Q: The target is an endoplasmic reticulum-type signal peptidase from Paenibacillus, possibly just one domain of it, and the binder is a nanobody.

Target sequence: MLASKGYVDIPSHGVSMFPLIRTGNICRFEPFSAERLQAGDILLYLSDKGVLVGHRYCRQTRENGRTLFICKGDSQDYDDPPLTSEQLLGRLVSIRKGRVELRADGLLLAGWGKIIIRLPLLSTGIHWYLRAARKLRGMKAVT

Starting design: EVQLVESGGGLVQAGGSLRLSCVASGITIENRAMAWYRQPPGNERDWVATILAGFVRAADSVKGRFTVSRDNAKNTLYLQMNSLEPEDTATYYCWDFNNRIWGQGTLVTVSS

The two are predicted to dock like this:
Amino acid sequence: MLASKGYVDIPSHGVSMFPLIRTGNICRFEPFSAERLQAGDILLYLSDKGVLVGHRYCRQTRENGRTLFICKGDSQDYDDPPLTSEQLLGRLVSIRKGRVELRADGLLLAGWGKIIIRLPLLSTGIHWYLRAARKLRGMKAVT
Amino acid sequence: EVQLVESGGGLVQAGGSLRLSCVASGITIENRAMAWYRQPPGNERDWVATILAGFVRAADSVKGRFTVSRDNAKNTLYLQMNSLEPEDTATYYCWDFNNRIWGQGTLVTVSS
């Protein structure tokens, strides 16, 4: 039985998917068919340390005849450790931002997904923006 | 206010069994991503098992020995631990992924 068992809503935490997914956004994930995955989809996966992670699917690779899946946070300039199919739990279908709900297949989210995976320097820029913003907030707290 | 309260820990001999409970209040655990973690003495917390959306994942070190379940009517998450080993000695914690909160923990000591 490979059929889905339902859906799960996960509140987002941290900044790894900034700017599109922010802390407090409610992300809905549903089962998916691996043959229908597209670069730019957002996957929910369980890390080797048991952490639930919602990151962007970039590509797959093969190692010793096995398919591995590569994901990355939008604000990160490095790939996550490779994932097996058993670690993949769901694919993002919507983001609720307060009263507004954005669908993953909508123009905004799907368009961003294609842009962010094709332009790796954009993730680097987001990373350094967040570091600078953190420093400015720290300086203001002192003054 | 969301609270998780673990119970059921204690001293047990190697090869024995224990069942831990985590009673939740302020949330409904049905269809929720929840997990068990443990912290061995002097070490960091390690993942034990996660339950969500009709399935369970467990760490390789406990697979086949530990079983996670929930009773939605009692709003309680369970960890059934069988074939306990001294290496299973730890404080066990319940975790709610949505609110990112821990319970207070329950100590399990496995003697040889």
């Amino acid at each position: 039985m490979l059929a889905s068992k339902g859906y799960v809503d996960i509140p987002s935490h941290g900044v790894s998917m900034f700017p599109l997914i922010r802390t407090g956004n409610i992300c809905r994930f549903e089962p998916f068919s691996a043959e229908r995955l597209q670069a730019g989809d957002i996957l929910l996966y369980l890390s080797d340390k048991g952490v639930l992670v919602g990151h962007r699917y970039c590509r797959q690779t093969r190692e010793n005849g096995r398919t591995l899946f590569i994901c990355k946070g939008d604000s990160q300039d490095y790939d996550d450790p490779p994932l097996t199919s058993e670690q993949l739990l769901g694919r993002l279908v919507s983001i609720r931002k307060g009263r507004v709900e954005l669908r993953a297949d909508g123009l905004l989210l799907a368009g961003w997904g294609k842009i962010i995976i094709r332009l790796p320097l954009l993730s680097t820029g987001i990373h350094w923006y967040l570091r600078a913003a953190r420093k400015l907030r720290g300086m203001k707290a002192v003054t | 206010e969301v609270q998780l309260v673990e119970s059921g820990g204690g001293l047990v001999q190697a090869g024995g069994s224990l069942r831990l409970s985590c009673v939740a209040s302020g949330i409904t655990i049905e269809n929720r991503a929840m997990a068990w973690y443990r912290q061995p003495p002097g070490n960091e917390r390690d993942w034990v098992a996660t339950i969500l959306a009709g399935f369970v994942r467990a760490a390789d070190s406990v697979k086949g020995r530990f079983t996670v379940s929930r009773d939605n009517a009692k709003n309680t998450l369970y960890l059934q631990m069988n074939s306990l080993e001294p290496e299973d000695t730890a404080t066990y914690y319940c975790w709610d992924f949505n609110n990112r909160i821990w319970g207070q923990g329950t100590l399990v000591t496995v003697s040889s």

How does this design sit on the target?

A: It binds through CDR2, CDR3 and the framework in the model. All structures and outcomes here are computed, not measured, and numbering is sequential along each chain rather than by an antibody scheme.

Framework Trp47 lies against target Leu46, Lys49 and Gly50. In CDR2, Thr50, Leu52, Phe55 and Arg57 cover a hydrophobic strand surface formed by target Val8, Leu46 and Leu89. In CDR3, Phe97, Asn98 and Arg100 meet target Leu52, Pro11 and His13, respectively.

Q: The first candidate combines p.Gly54Leu, p.Phe55Asn and p.Arg100Asn. Gly54 has no steady contact, Phe55 touches target Leu89, and Arg100 touches target His13. What would you expect this to do to binding?

A: Probably weaken it. No reliable pose emerges, so contacts cannot explain the decline or single out a mutation. The starting design remains the running best.

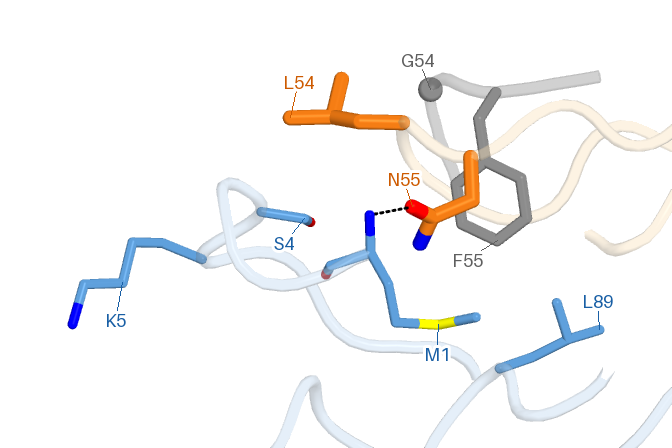
Binder p.Phe55Asn and p.Gly54Leu are shown with target Ser4, Lys5 and Leu89, with old side chains gray, new ones orange and target residues blue. Throughout, dashed lines are the polar contacts of just the one model drawn; only those that persist from model to model count as bonds in the text.

Q: Take p.Arg57Asn, p.Asn98Leu and p.Arg100Ile. Arg57 touches target Leu46 and hydrogen-bonds to the Glu86 backbone, Asn98 bonds to the target's Asp9 backbone beside Pro11, and Arg100 meets His13. Does this candidate gain or lose affinity?

A: It loses a great deal of predicted affinity and is dropped. The model cannot place it with confidence. Disturbing polar contacts in both loops at once may be too much.

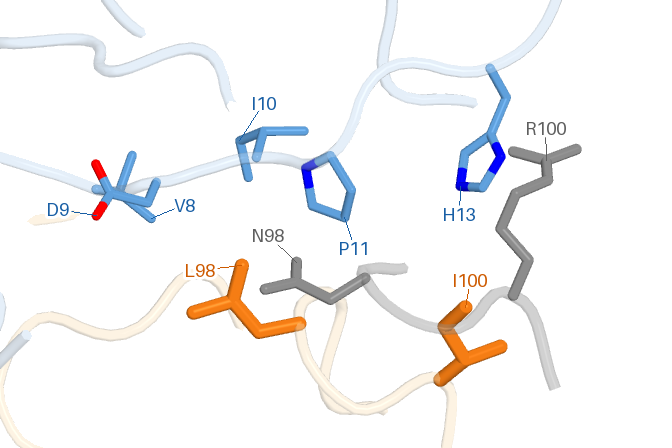
Binder p.Asn98Leu and p.Arg100Ile are shown with target Asp9, Pro11 and His13.

Q: Consider p.Gly54Arg, p.Phe97Ala and p.Arg100Ala, where Gly54 is free, Phe97 covers target Leu52 and Arg100 meets target His13. True or false: these make a weaker binder.

A: True, it is predicted to be far weaker, and is discarded. The pose is again uncertain. The alanines plausibly strip away much of CDR3's contact surface, though Arg54 could also contribute.

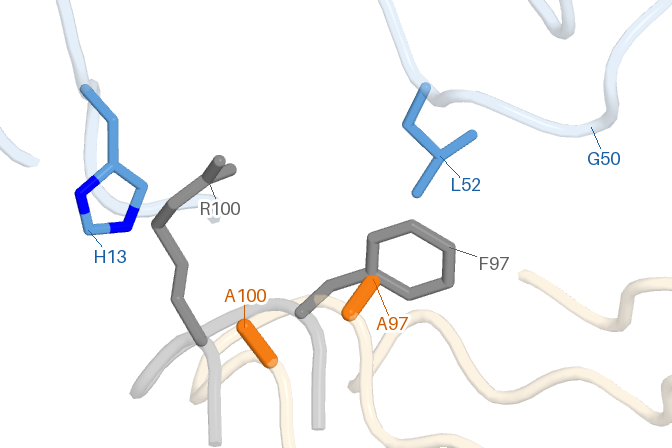
Binder p.Phe97Ala and p.Arg100Ala are shown with target His13, Gly50 and Leu52.

Q: Now p.Leu52Val, p.Gly54Tyr and p.Asn98Met. Binder Leu52 touches target Val8 and Leu89, Gly54 is free, and Asn98 engages target Asp9 and Pro11. Does binding improve on the running best?

A: No, predicted binding is on a par, so nothing is kept. Val52 retains both partners and Tyr54 reaches target Ser4. Met98 gives up the hydrogen bond but lies against target Asp9, Pro11 and Ile26, which may compensate.

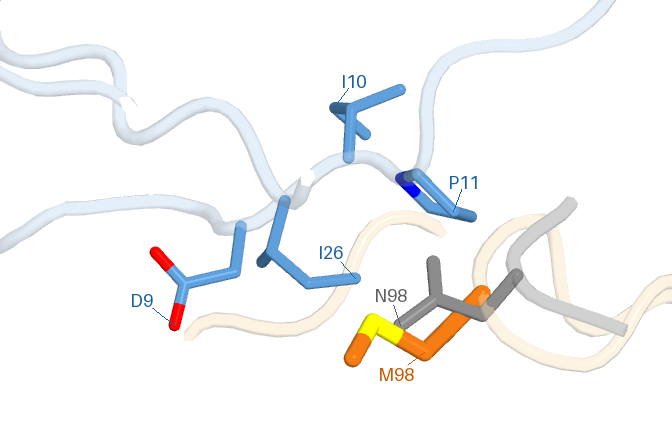
Binder p.Asn98Met is shown with target Asp9, Pro11 and Ile26.

Q: Say we introduce p.Ala53Ile, p.Arg57Lys and p.Phe97Val. Ala53 has no steady partner, Arg57 engages target Leu46 and Glu86, and Phe97 covers target Leu52. Gain, loss or no real change?

A: No real change is predicted, and the running best stands. Ile53 reaches target Tyr7 and Val8, and both Val97 and binder Leu52 touch target Leu52. Lys57 keeps Leu46 but lacks the hydrogen bond. Gains and losses may cancel.

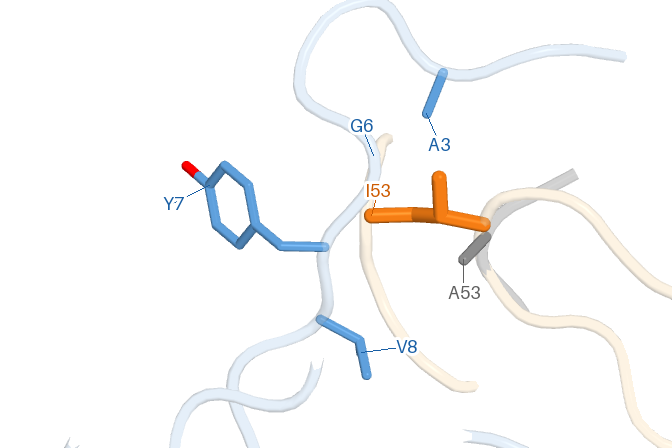
Binder p.Ala53Ile is shown with target Tyr7 and Val8.

Q: What would you expect from p.Arg57Lys alone, at the residue that touches target Leu46 and bonds to the Glu86 backbone?

A: Probably nothing, and it is not adopted. Lys57 keeps both interactions this time, although binder Leu52 slips off target Val8. Either long, positive side chain seems able to cross the leucine and donate a hydrogen bond.

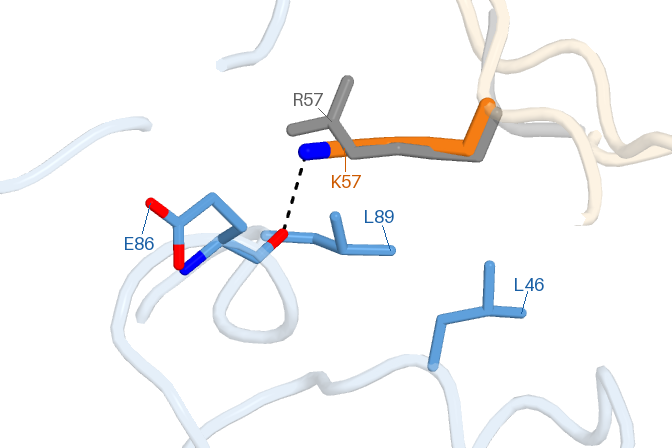
Binder p.Arg57Lys is shown with target Leu46, Glu86 and Leu89.

Q: In p.Phe97Tyr, the ring resting on target Leu52 acquires a hydroxyl. Does this candidate gain or lose affinity?

A: It gains greatly in predicted affinity and becomes the running best. Tyr97 keeps the leucine contact and adds a hydrogen bond to the target's Gly50 backbone. With no other mutation present, the likely reason is that the hydroxyl finds a polar partner without sacrificing the ring's hydrophobic fit.

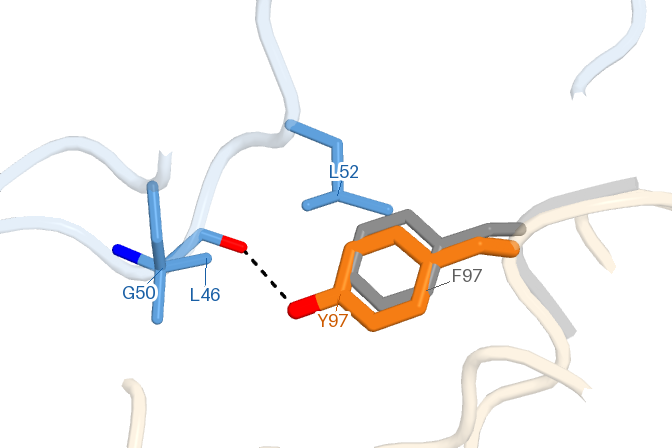
Binder p.Phe97Tyr is shown with target Leu46, Gly50 and Leu52.

Q: With Tyr97 carried forward, Gly54 just grazes target Ala3. True or false: p.Gly54Glu makes a weaker binder.

A: False; predicted binding barely shifts, and the running best stays. Glu54 finds no steady partner, so its charge probably remains in solvent.

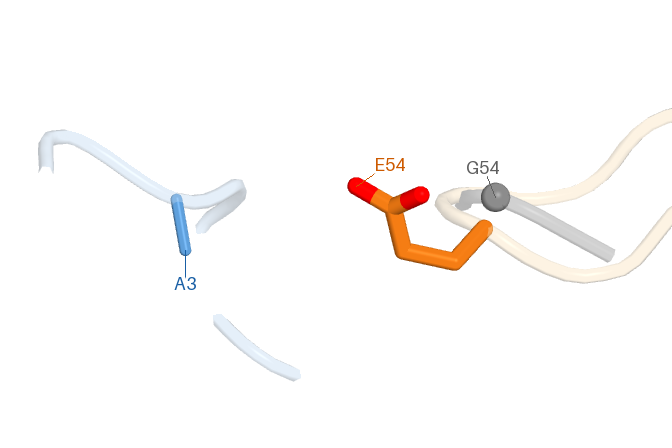
Binder p.Gly54Glu is shown with target Ala3.

Q: Binder Leu52 currently touches target Leu2, Val8 and Leu89. Does p.Leu52Phe improve on the running best?

A: No, computed binding is on a par, so the leucine stays. Phe52 meets target Val8, Leu44, Leu89 and Gly90. Binder Tyr37 gains target Gly50 and Arg57 gains Leu89, but Phe55 trades Leu46 and Leu89 for Pro31. The larger ring seems to redistribute packing without improving it.

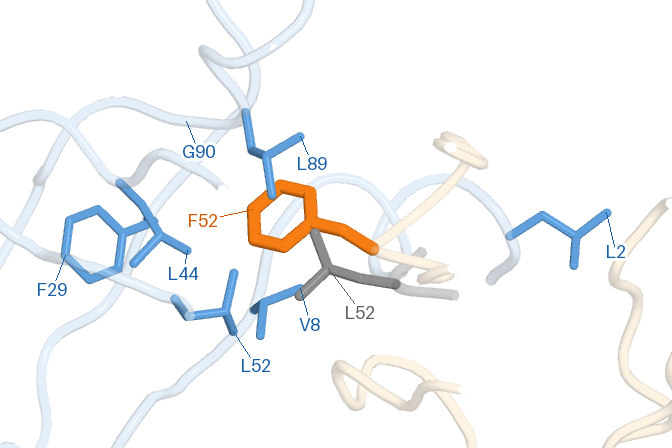
Binder p.Leu52Phe is shown with target Val8, Leu44, Leu89 and Gly90.

Q: Say we combine p.Leu52Ile, p.Ala53Phe and p.Gly54Glu. Leu52 has those same partners, Ala53 makes a backbone-to-backbone hydrogen bond with target Ala3, and Gly54 grazes that alanine. Gain, loss or no real change?

A: A predicted gain, making this the running best. The pose shifts, and Phe53 spreads across target Tyr7, Val8, Glu30 and Pro31. Ile52 holds Val8 and Leu89, Arg57 gains Leu89, and Phe55 leaves Leu46. Glu54 stays free. The broad aromatic contact is a plausible cause, but no candidate isolates it, and all three mutations carry forward.

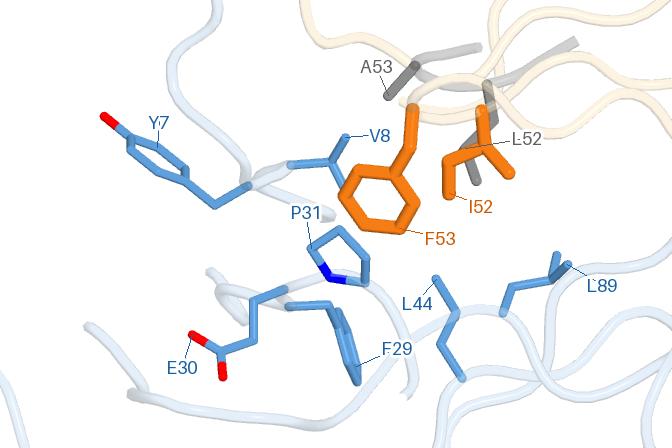
Binder p.Ala53Phe and p.Leu52Ile are shown with target Tyr7, Val8, Glu30, Pro31 and Leu89.

Q: Next come p.Asn31Ser, p.Phe55Asn and p.Arg57Lys. Asn31, in CDR1, bonds to target Ser4 and touches Lys5. Phe55 touches target Pro31 and Leu89, while Arg57 spans Leu46, Glu86 and Leu89. What would you expect?

A: Probably no change in binding, and none is kept. Ser31 retains only Lys5 and Asn55 loses contact, but Lys57 preserves both leucines and the Glu86 hydrogen bond. Phe53 adds target Phe29 as Trp47 loses Asp48. The central contacts apparently suffice.

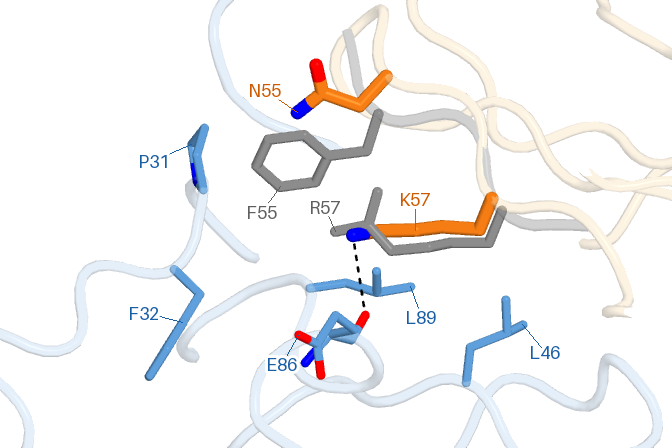
Binder p.Arg57Lys and p.Phe55Asn are shown with target Pro31, Leu46, Glu86 and Leu89.

Q: Take p.Thr50Leu, p.Ile52Val and p.Arg100Thr. Thr50 touches target Leu46, Ile52 touches Val8 and Leu89, and Arg100 meets His13. Does affinity rise or fall?

A: Predicted affinity falls sharply, so the candidate is dropped. Leu50 still meets Leu46, but Val52 loses Val8 and Thr100 loses His13. Phe55 and Arg57 both leave Leu89 and Trp47 leaves Asp48, though Phe53 gains Gly6. Valine was tolerated at 52 in an earlier combination, so crowding by Leu50 or the lost histidine contact may matter more.

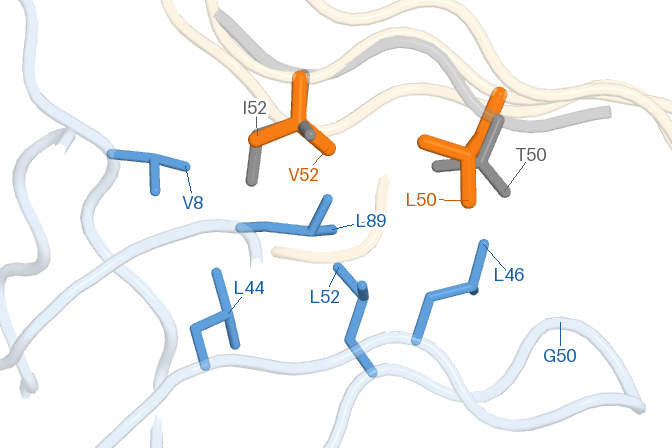
Binder p.Ile52Val and p.Thr50Leu are shown with target Val8, Leu46 and Leu89.

Q: True or false: p.Phe55Asn alone, removing the ring that touches target Pro31 and Leu89, makes a weaker binder.

A: False; modelled binding hardly moves, and the running best stands. Asn55 has no steady contact, so the ring appears dispensable here, perhaps because its neighbors already cover both target residues.

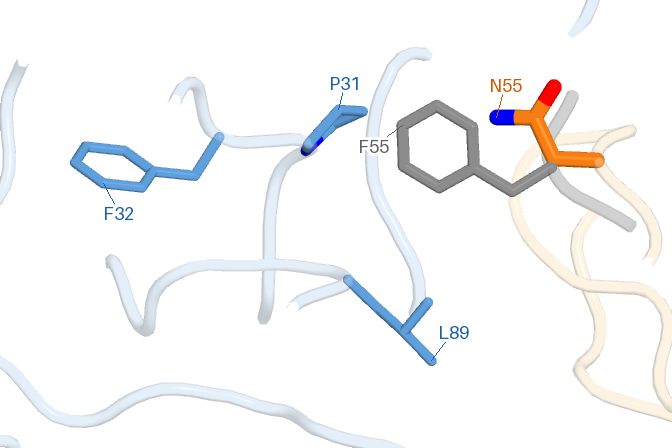
Binder p.Phe55Asn is shown with target Pro31, Phe32 and Leu89.

Q: Consider p.Ala33Leu, p.Ile52Phe and p.Arg57Tyr. Ala33, in CDR1, brushes target Leu52, Ile52 touches Val8 and Leu89, and Arg57 spans Leu46, Glu86 and Leu89. Does binding improve on the running best?

A: No, predicted binding declines steeply, and the set is discarded. Leu33 touches target Leu52, Phe52 meets Leu2 and Val8, and Tyr57 meets Leu46 and Gln87 without the Glu86 bond. The pose shifts, pulling Phe53 off Tyr7, Val8 and Glu30. Phe52 alone was neutral earlier, so the combined bulk or the lost bond may be responsible.

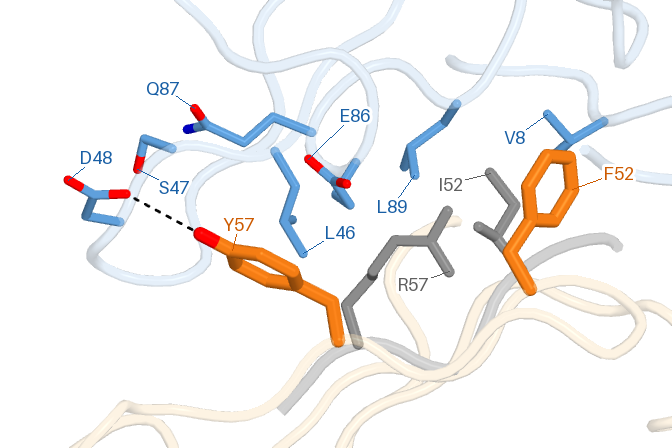
Binder p.Arg57Tyr and p.Ile52Phe are shown with target Val8, Leu46, Glu86, Gln87 and Leu89.

Q: Say we make only p.Asn31Ser, where the asparagine bonds to target Ser4 and touches Lys5. Gain, loss or no real change?

A: No real change is computed, so Asn31 stays. Ser31 bonds to the target's Lys5 backbone instead, apparently an even exchange between small polar residues.

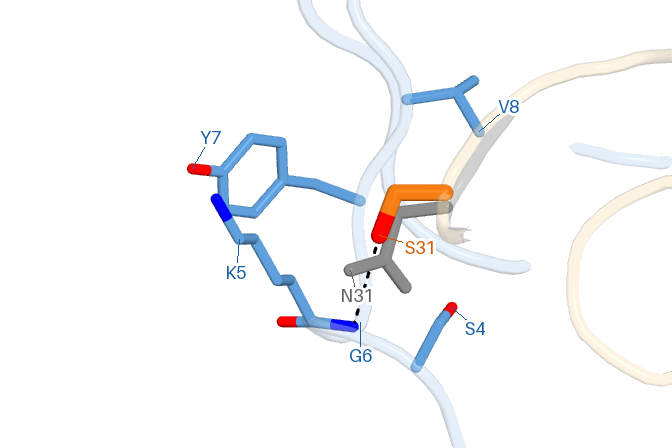
Binder p.Asn31Ser is shown with target Ser4 and Lys5.

Q: Now p.Ile29Val, p.Phe55Ser and p.Arg100Gln. Ile29, in CDR1, has no steady contact, Phe55 touches target Pro31 and Leu89, and Arg100 meets His13. What would you expect for binding?

A: Probably nothing, and they are not adopted. Val29 and Ser55 have no steady partners, and Phe53 gains target Phe29 while Trp47 loses Asp48. Gln100 still reaches His13, suggesting that length matters more there than charge.

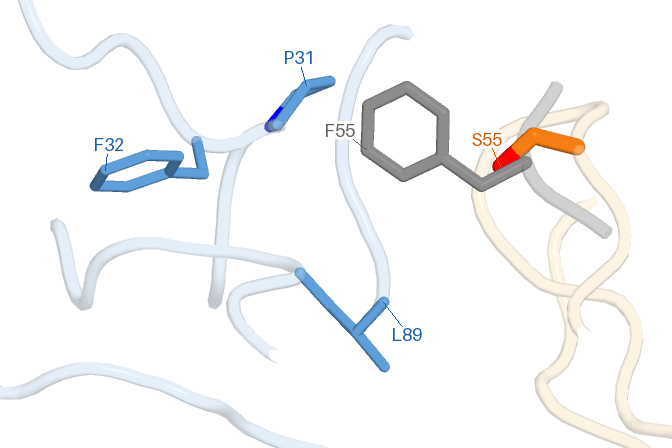
Binder p.Phe55Ser is shown with target Pro31, Phe32 and Leu89.

Q: Combine p.Phe55Ser, p.Arg57Lys and p.Arg100Gln, whose original residues together touch target Pro31, Leu46, Glu86, Leu89 and His13. Does this gain or lose affinity?

A: Neither; predicted affinity is about unchanged, as is the running best. Ser55 is free, Lys57 keeps both leucines and the Glu86 bond, and Gln100 holds His13. Phe53 again gains Phe29, Trp47 loses Asp48, and Asn98 adds a backbone hydrogen bond with His13. The replacements at 57 and 100 seem to do the same jobs as the arginines.

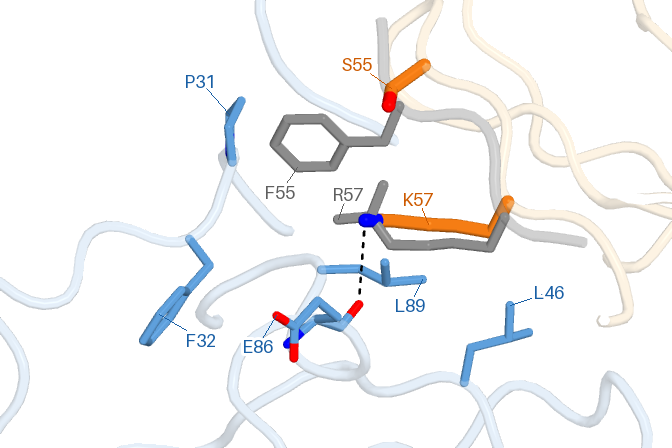
Binder p.Arg57Lys and p.Phe55Ser are shown with target Pro31, Leu46, Glu86 and Leu89.

Q: Take p.Asn31Trp, p.Arg57Tyr and p.Arg100Ser. Asn31 engages target Ser4 and Lys5, Arg57 spans Leu46, Glu86 and Leu89, and Arg100 meets His13. True or false: this is a weaker binder.

A: True, it is predicted to be much weaker and is not kept. Trp31 touches target Leu2 and Lys5, and Tyr57 keeps both leucines, but the hydrogen bonds to Ser4 and Glu86 vanish. Ser100 scarcely reaches His13, and Phe55 leaves Leu89. Hydrophobic bulk seems a poor substitute for these polar contacts, though the individual effects cannot be separated.

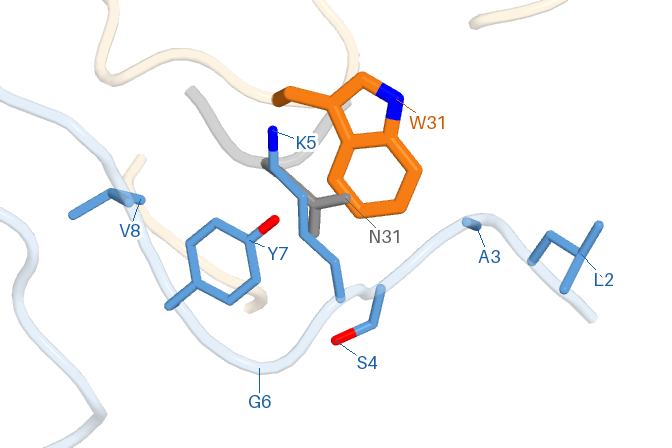
Binder p.Asn31Trp is shown with target Leu2, Ser4 and Lys5.

Q: Which design is best overall?

A: The one carrying p.Leu52Ile, p.Ala53Phe, p.Gly54Glu and p.Phe97Tyr. Its interface is modelled with confidence, and it is predicted to bind far better than the starting design.

Final design: EVQLVESGGGLVQAGGSLRLSCVASGITIENRAMAWYRQPPGNERDWVATIIFEFVRAADSVKGRFTVSRDNAKNTLYLQMNSLEPEDTATYYCWDYNNRIWGQGTLVTVSS

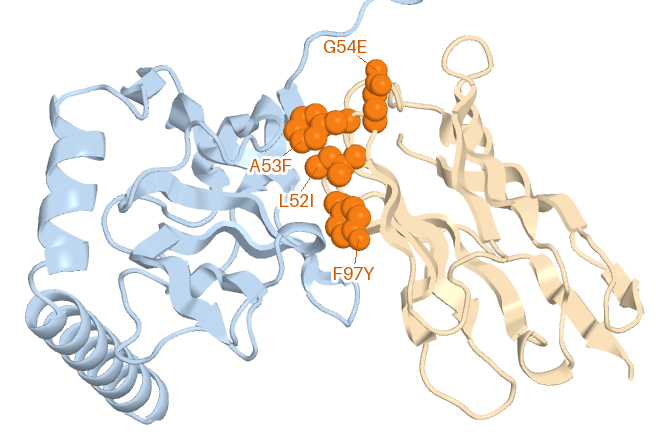
The final complex has the target in pale blue, the binder in pale orange and the side chains that differ from the start as orange spheres.

Q: What does this target want from a binder?

A: Most clearly, the predictions favor tyrosine at binder position 97, covering target Leu52 while bonding to the Gly50 backbone. Framework Tyr37 also bonds to that backbone, and Trp47 and Thr50 lie against target Leu46. In CDR2, they favor a hydrophobic residue at 52 over target Val8 and Leu89, paired with phenylalanine at 53 against Tyr7, Val8, Glu30 and Pro31.

Position 57 suits arginine or lysine, which can reach the target's Glu86 backbone. Position 100 suits arginine or glutamine against target His13, and Asn98 supplies a bond to the Asp9 backbone. Position 31 accepts asparagine or serine, while 54 tolerates glutamate and 55 tolerates small polar residues in the improved designs.

The predictions discourage tyrosine at 57, shorter side chains such as alanine, serine or threonine at 100, and added bulk at 31, 33 or 50. Those warnings all come from combined mutations, so they mark risks rather than isolated causes.